A binder for this site on nicotinamide-nucleotide amidohydrolase PncC, from Planctomycetota, faces a mixed chemical problem. An exposed strand edge offers backbone hydrogen bonds, while the surrounding surface scatters hydrophobic patches among acidic and basic side chains. The starting design, an 86-residue minibinder, lays its third strand along that edge. All structures and binding changes described here are computed by a model rather than measured.

Target sequence: MIPLAQRVADRLTEQQTKIVFAESCTAGLVAATLASIPGISRWLCGSVVTYRESMKRVWLGVDEADLLRFTAVSPPVTEQMAAGVLGKTGDADLAAAITGHLGPDAPPELDGIVFVSIARRRSDGSLEIETSRHQLKTATRTDRQREAVDCLLADLLKRL

Starting binder: SDLFRPGTETVLLSASPKFYSYRAAGSDTWTARVGPTFDQFYDAARAFLDELAASPPPPGLPRSRRELVRENRARLERLRREHDAQ

Co-folded model of the target and the binder:
């Protein structure tokens, strides 16, 4: 019965892992969900909300050509968001990023699609990133936003 | 571009940021390696492409595997030339 956010917080505590986020469609809700947990301030570095496409480039260094070619809701863009926020956050060990189409007016092939990228540092200074695709199962924009947060938290739990 | 087509492999190379990204045929998961220096990116990407070339191709896709490796080796060398010209 332990909520996903509490389970993630427990794993961060166990592993002494500091985490930073790059959020698009969730608009800060990932960080807000974790922030409700007492003691999280030791592990939660922050979140960068790149809601507009241009902020992905300006704040996190996402490649403009990749934004044009793949659009914002895509593995390469989400990977670059995670890399960018981790690169800007020297104290963080881990980063997670999320993009997605919550609808209602998404292109049919992208409707309810979410990408979650999790980046960590390697000993040689490079970053290793895994990105997963999820199809959201709920229908309303509000329910989908919560479901997207849960997808990210569940992916984190698998990797912690 | 077909980011969702499960029957194909995908490789992406970029010099800004310095990374490569890979998805196996039929997978919903991409793996990527980023920087920190161009030389480390280049060496990692080259080693990855060599490993991919030596591995068995996905069933029914041996030509696609050979073309993927060839295209990305050429792209990697172009990225190196562009880097060295700075």

Round 1 puts tyrosine in place of the binder's Arg33, a third-strand residue pressed against the target's Arg122. The swap improves predicted binding. Tyr33 rests on target Ser126, and binder Ala32 gains contact with target Glu79, although contacts with target Ala83 and Asp124 lapse. Separating two positive charges probably explains the gain. This variant becomes the current lead.

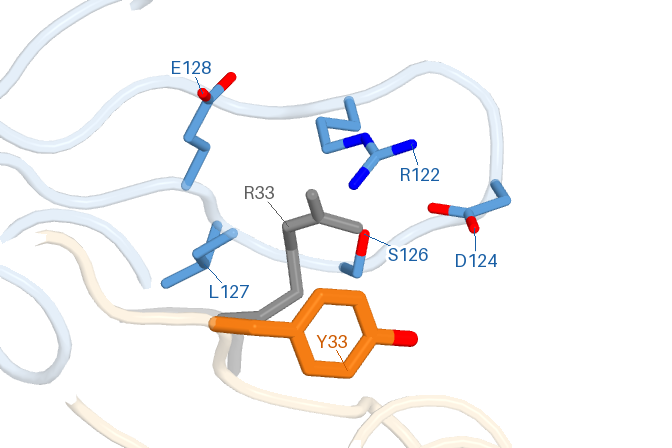
Tyrosine in place of Arg33 near target Arg122, Ser126 and Glu128, with the old side chain gray, the new one orange and target residues blue. In every panel, a dashed line is a polar contact in that particular model; the description keeps to bonds found in a majority of the models.

Round 2 tries glycine in place of Asp28, a binder loop residue whose backbone hydrogen-bonds to that of target Arg133. This pushes predicted binding sharply downward. The backbone bond survives, but contacts with target Ser74, Pro76 and Gln80 disappear elsewhere. Glycine may loosen the approach to the third strand, and it removes a negative charge near the arginine. Asp28 stays.

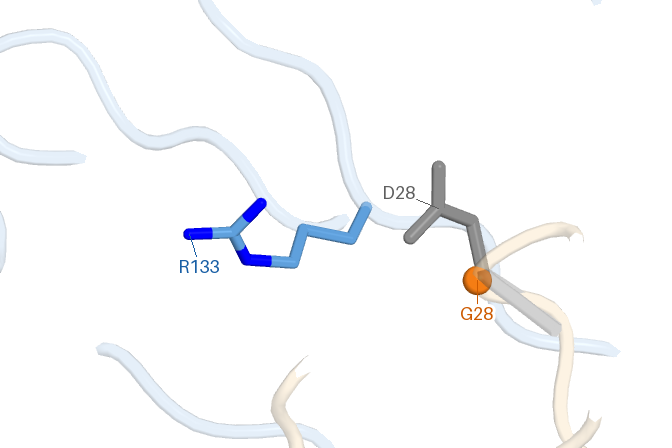
Glycine in place of Asp28, beside target Arg133.

Round 3 combines arginine in place of Phe19, phenylalanine in place of Gly35 and glutamate in place of Asp43. On the binder's second strand, Phe19 touches target Pro76; the other two have no steady partner. The variant is predicted to bind better. Arg19 forms salt bridges with target Asp66 and Glu79, Phe35 lies against target Ser126, and Glu43 remains unengaged. Binder Tyr33 shifts onto target Arg122 and Glu128, while binder Ser16 gains a hydrogen bond to target Asp63. Charge pairing and added packing could both contribute. All three swaps enter the current lead.

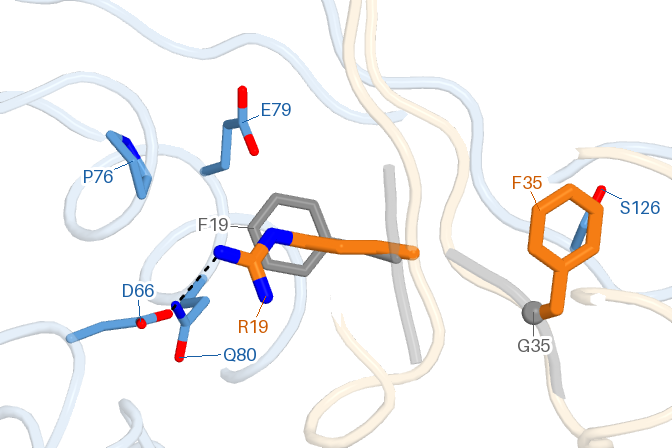
Arginine in place of Phe19 and phenylalanine in place of Gly35, with target Asp66, Pro76, Glu79 and Ser126.

Round 4 puts lysine in place of the binder's terminal Ser1, which grazes target Glu109. With lysine present, modelled binding stays level. Lys1 merely brushes target Arg69, suggesting that the chain end is too loosely engaged for its charge to matter. The swap is not kept.

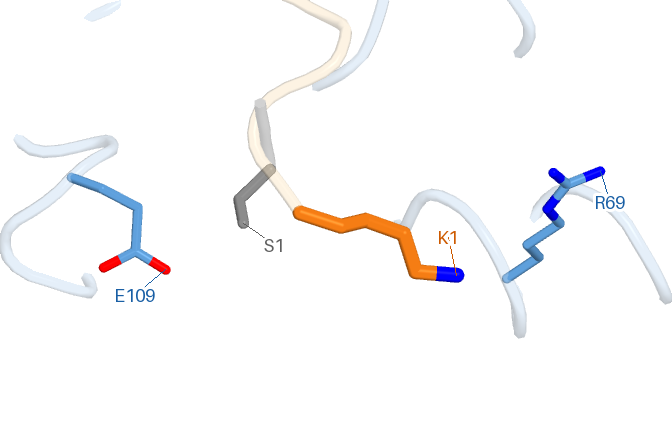
Lysine in place of Ser1, with target Arg69 and Glu109.

Round 5 introduces valine in place of Thr29, aspartate in place of Val34 and tryptophan in place of Phe35. These binder residues meet, respectively, target Glu130, the backbone of Leu127, and Ser126. Computationally, the variant binds far less well than the current lead and is dropped. Those contacts persist, but binder Arg19 loses its bridge to target Asp66, and contacts with target Asp63 and Phe70 are lost too. Asp34 now presses a charge against the hydrophobic Leu127, a plausible cost that cannot be separated from the other swaps.

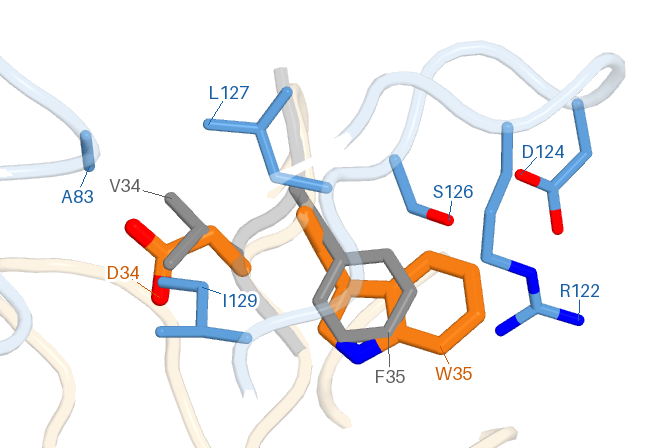
Aspartate in place of Val34 and tryptophan in place of Phe35, near target Ser126, Leu127 and Ile129.

Round 6 tests histidine in place of Ser16, the binder loop residue hydrogen-bonded to target Asp63. The swap has no appreciable effect on predicted binding and is set aside. His16 only skims target Asp63 and Asp66, so the original bond appears dispensable, as exposed bonds competing with water often are.

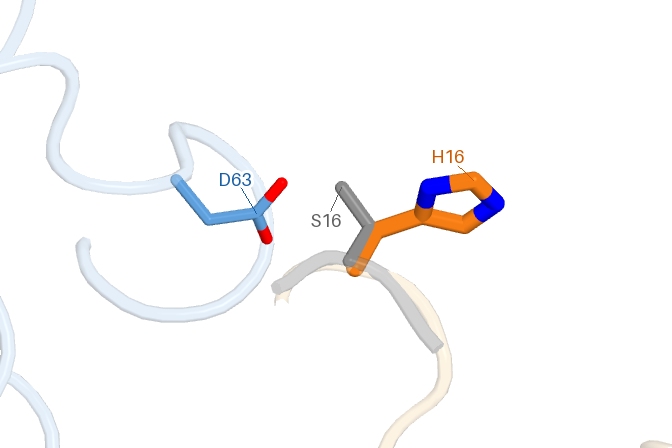
Histidine in place of Ser16, beside target Asp63.

Round 7 puts alanine in place of Gln40, which reaches from the binder's first helix to hydrogen-bond with the backbone of target Asp124. Computed binding moves neither way. Ala40 has no steady contact, implying that this bond also contributes little. The current lead stands.

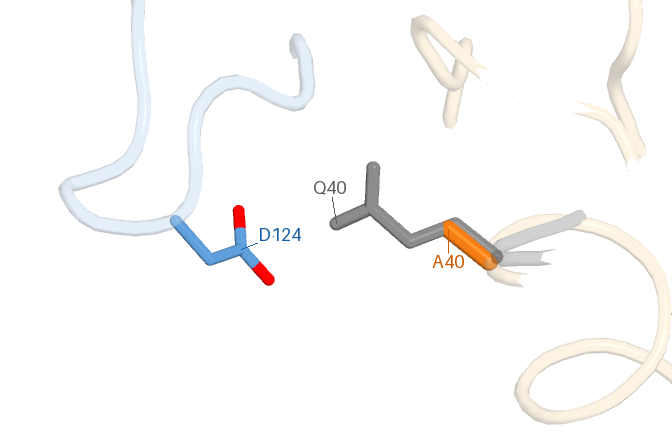
Alanine in place of Gln40, with target Asp124.

Round 8 tries isoleucine in place of Pro6, a binder loop residue resting on target Arg133. This variant is expected to bind about as well as the current lead and is not adopted. Ile6 makes only glancing contact with the arginine, so close packing here seems optional.

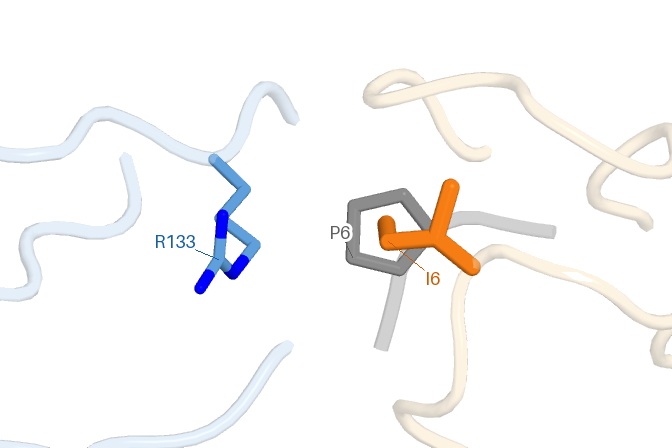
Isoleucine in place of Pro6, near target Arg133.

Round 9 puts asparagine in place of Ala32, which sits in the binder's third strand, touching target Glu79 and pairing with the backbone of Ile129. With asparagine there, predicted binding falls steeply. Asn32 keeps the pairing, packs against Ile129 and even adds a hydrogen bond to its backbone, but leaves Glu79. Binder Pro6 and Ser16 also lose their partners. A larger, polar side chain probably fits poorly here, costing more than the extra bond returns. Alanine is retained.

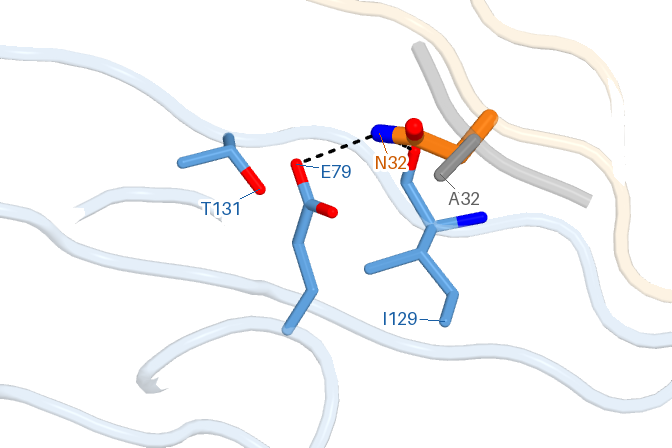
Asparagine in place of Ala32, among target Glu79, Ile129 and Thr131.

Round 10 tests histidine in place of Thr29, a binder strand residue lying against target Glu130. Computationally, the variant binds comparably to the current lead, which is kept. His29 hydrogen-bonds to target Ser132, while binder Thr31 takes over Glu130. One set of polar contacts apparently substitutes for another.

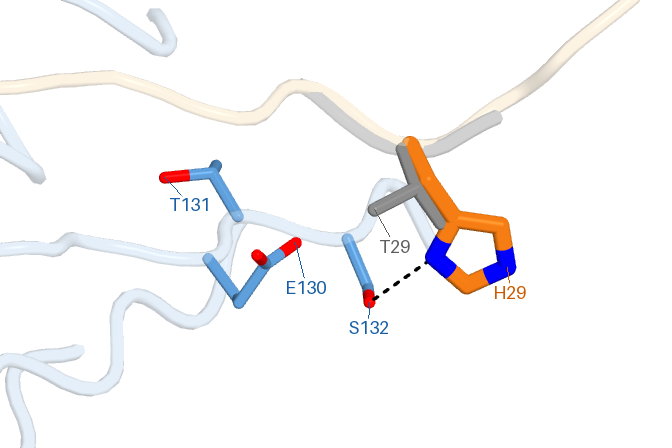
Histidine in place of Thr29, with target Glu130, Thr131 and Ser132.

Round 11 combines alanine in place of Pro6, phenylalanine in place of Leu12 and threonine in place of Phe35. The original binder residues pack against target Arg133, Phe70 and Ser126, respectively, with Leu12 reaching from the first strand. Together the swaps impair predicted binding and are discarded. All three replacements touch the target only lightly. Since position 6 has already tolerated looser contact, lost packing at 12 or 35 is the likelier cause.

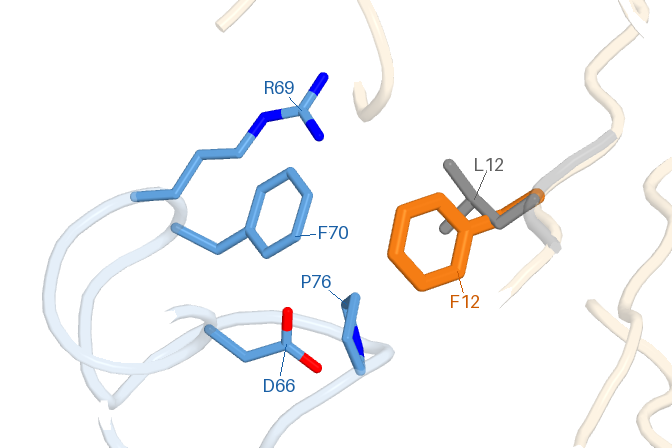
Phenylalanine in place of Leu12, near target Arg69, Phe70 and Pro76.

Round 12 puts alanine in place of Leu3, a binder loop residue that also leans on target Phe70. Modelled binding goes essentially nowhere. Ala3 has no steady contact, but Phe70 is still covered by binder Phe4 and Leu12, which may make Leu3 redundant. The current lead is unchanged.

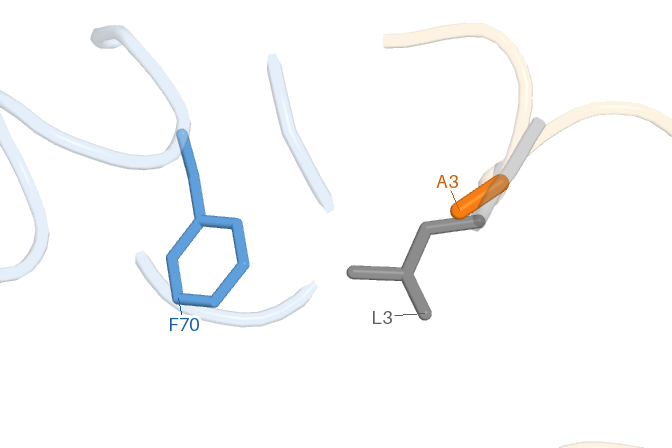
Alanine in place of Leu3, with target Phe70.

Round 13 tries aspartate in place of the binder's Phe4, whose ring spreads across target Phe70, Ser74, Pro75 and Pro76. The variant is predicted to bind about the same and is not carried forward. Asp4 abandons that patch and just grazes target Leu110. The contacts do not explain this tolerance, though a flexible terminal loop may gain little by settling onto a surface.

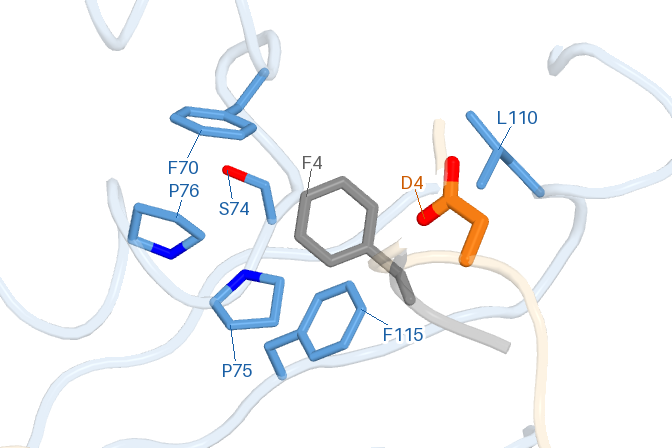
Aspartate in place of Phe4, with target Phe70, Ser74, Pro75, Pro76 and Leu110.

Round 14 introduces tyrosine in place of Ser1, phenylalanine in place of Leu3 and methionine in place of Phe4. In the current lead, Ser1 skims target Glu109 and the other two cover the target's Phe70 patch. With these swaps, computed binding holds steady. Tyr1 settles on target Arg69 and Phe70, while Phe3 and Met4 disengage, again suggesting an adaptable binder terminus. None is kept.

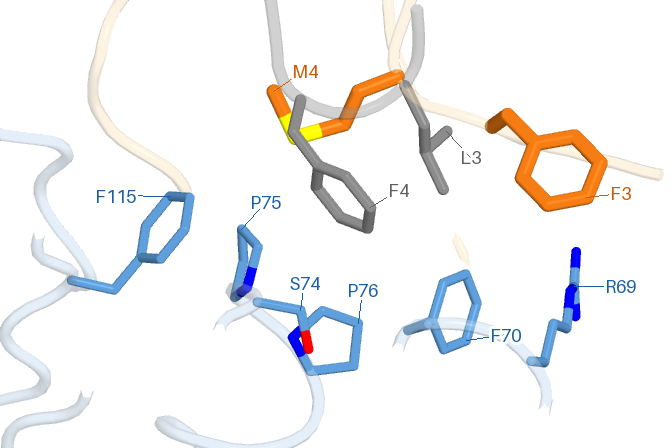
Phenylalanine in place of Leu3 and methionine in place of Phe4, near target Phe70, Pro75 and Pro76.

Round 15 combines lysine in place of Leu3, glutamate in place of Asp28 and leucine in place of Phe35. Binder Leu3 touches target Phe70, and Phe35 touches target Ser126; Asp28 holds target Arg133 by both a backbone bond and a salt bridge. Computationally, the variant binds less well than the current lead and is dropped. Lys3 and Glu28 preserve their contacts, but Leu35 scarcely reaches Ser126, and binder Arg19 loses target Asp66. As in round 11, a smaller residue at 35 may contribute, though it is never tested alone.

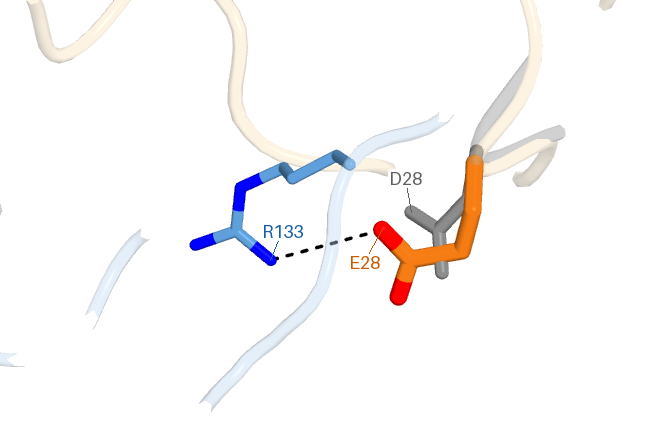
Glutamate in place of Asp28, beside target Arg133.

Round 16 puts alanine in place of Pro17, methionine in place of Ala32 and asparagine in place of Tyr33. These binder residues meet target Gln80, Glu79 and Ile129, and Arg122 and Glu128, respectively. The combination severely impairs predicted binding and is discarded. Ala17 loses contact, Met32 packs against both Glu79 and Ile129, and Asn33 trades aromatic packing for a hydrogen bond to Arg122. Crowding at 32 would agree with round 9, but either other swap could share the blame.

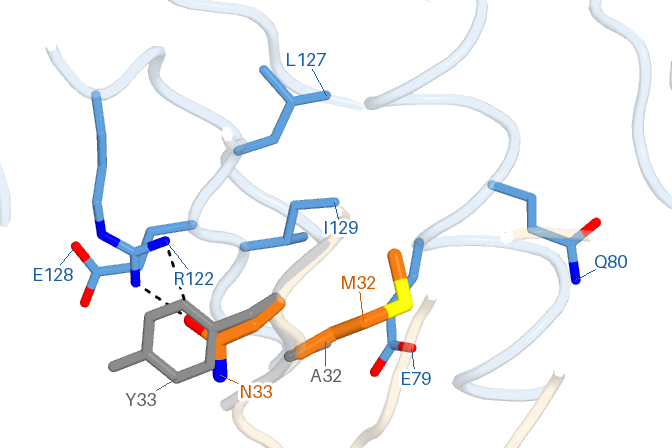
Methionine in place of Ala32 and asparagine in place of Tyr33, with target Glu79, Arg122, Glu128 and Ile129.

Round 17 brings together aspartate in place of Phe4, asparagine in place of Thr29 and arginine in place of Trp30. Binder Phe4 covers the target's Phe70 patch and Thr29 touches target Glu130, while Trp30 packs against target Pro75, Phe115 and Thr131. The swaps drive predicted binding far downward and are not kept. Asp4 and Asn29 make no steady contact; Arg30 retains Pro75 and a backbone bond to Thr131 but loses the remaining packing. Because Asp4 alone is tolerated and position 29 accepts histidine, losing tryptophan from this hydrophobic surface is the leading explanation.

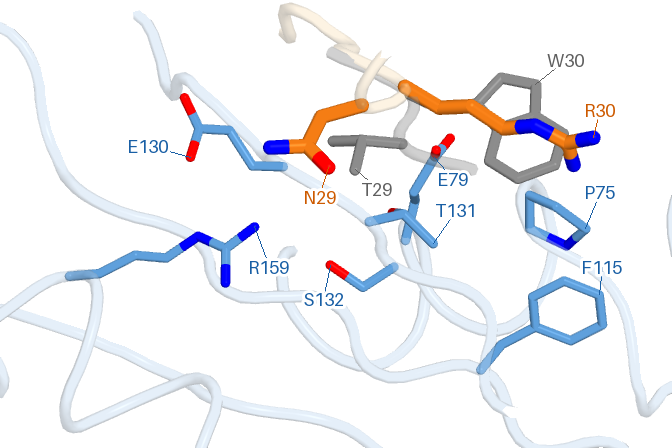
Asparagine in place of Thr29 and arginine in place of Trp30, with target Pro75, Phe115, Glu130 and Thr131.

The best design is the lead from round 3, carrying Arg19, Tyr33, Phe35 and Glu43. It is predicted to bind far better than the starting design, with a confidently modelled interface.

Final binder: SDLFRPGTETVLLSASPKRYSYRAAGSDTWTAYVFPTFDQFYEAARAFLDELAASPPPPGLPRSRRELVRENRARLERLRREHDAQ

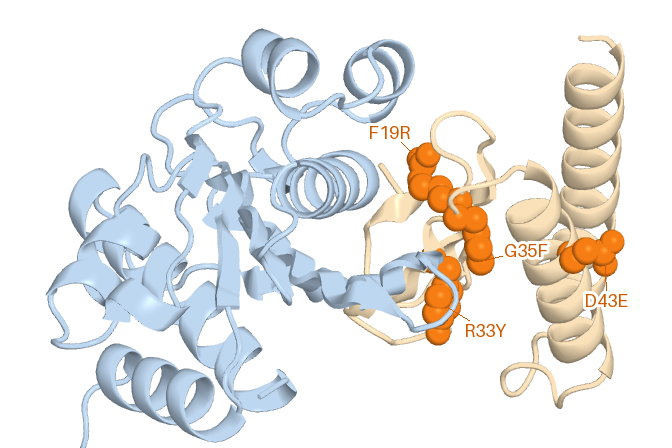
The final complex, with the target pale blue, the binder pale orange and side chains that differ from the start as orange spheres.

The predictions favor a binder whose residues 28 to 34 pair along the target's edge from Arg133 to Leu127. The firmest evidence, from single swaps, supports aspartate over glycine at binder position 28, small alanine over asparagine at 32, and neutral, aromatic tyrosine over arginine at 33. Combined swaps suggest, less certainly, tryptophan at 30 against target Pro75 and Phe115, an uncharged residue at 34, phenylalanine at 35 against target Ser126, leucine at 12 against target Phe70, and arginine at 19 between target Asp66 and Glu79. The binder's terminal loop and its peripheral hydrogen bonds tolerate change. What the predictions disfavor is glycine at the entrance to the pairing strand, extra bulk or polarity at 32, and a positive charge facing the target's Arg122.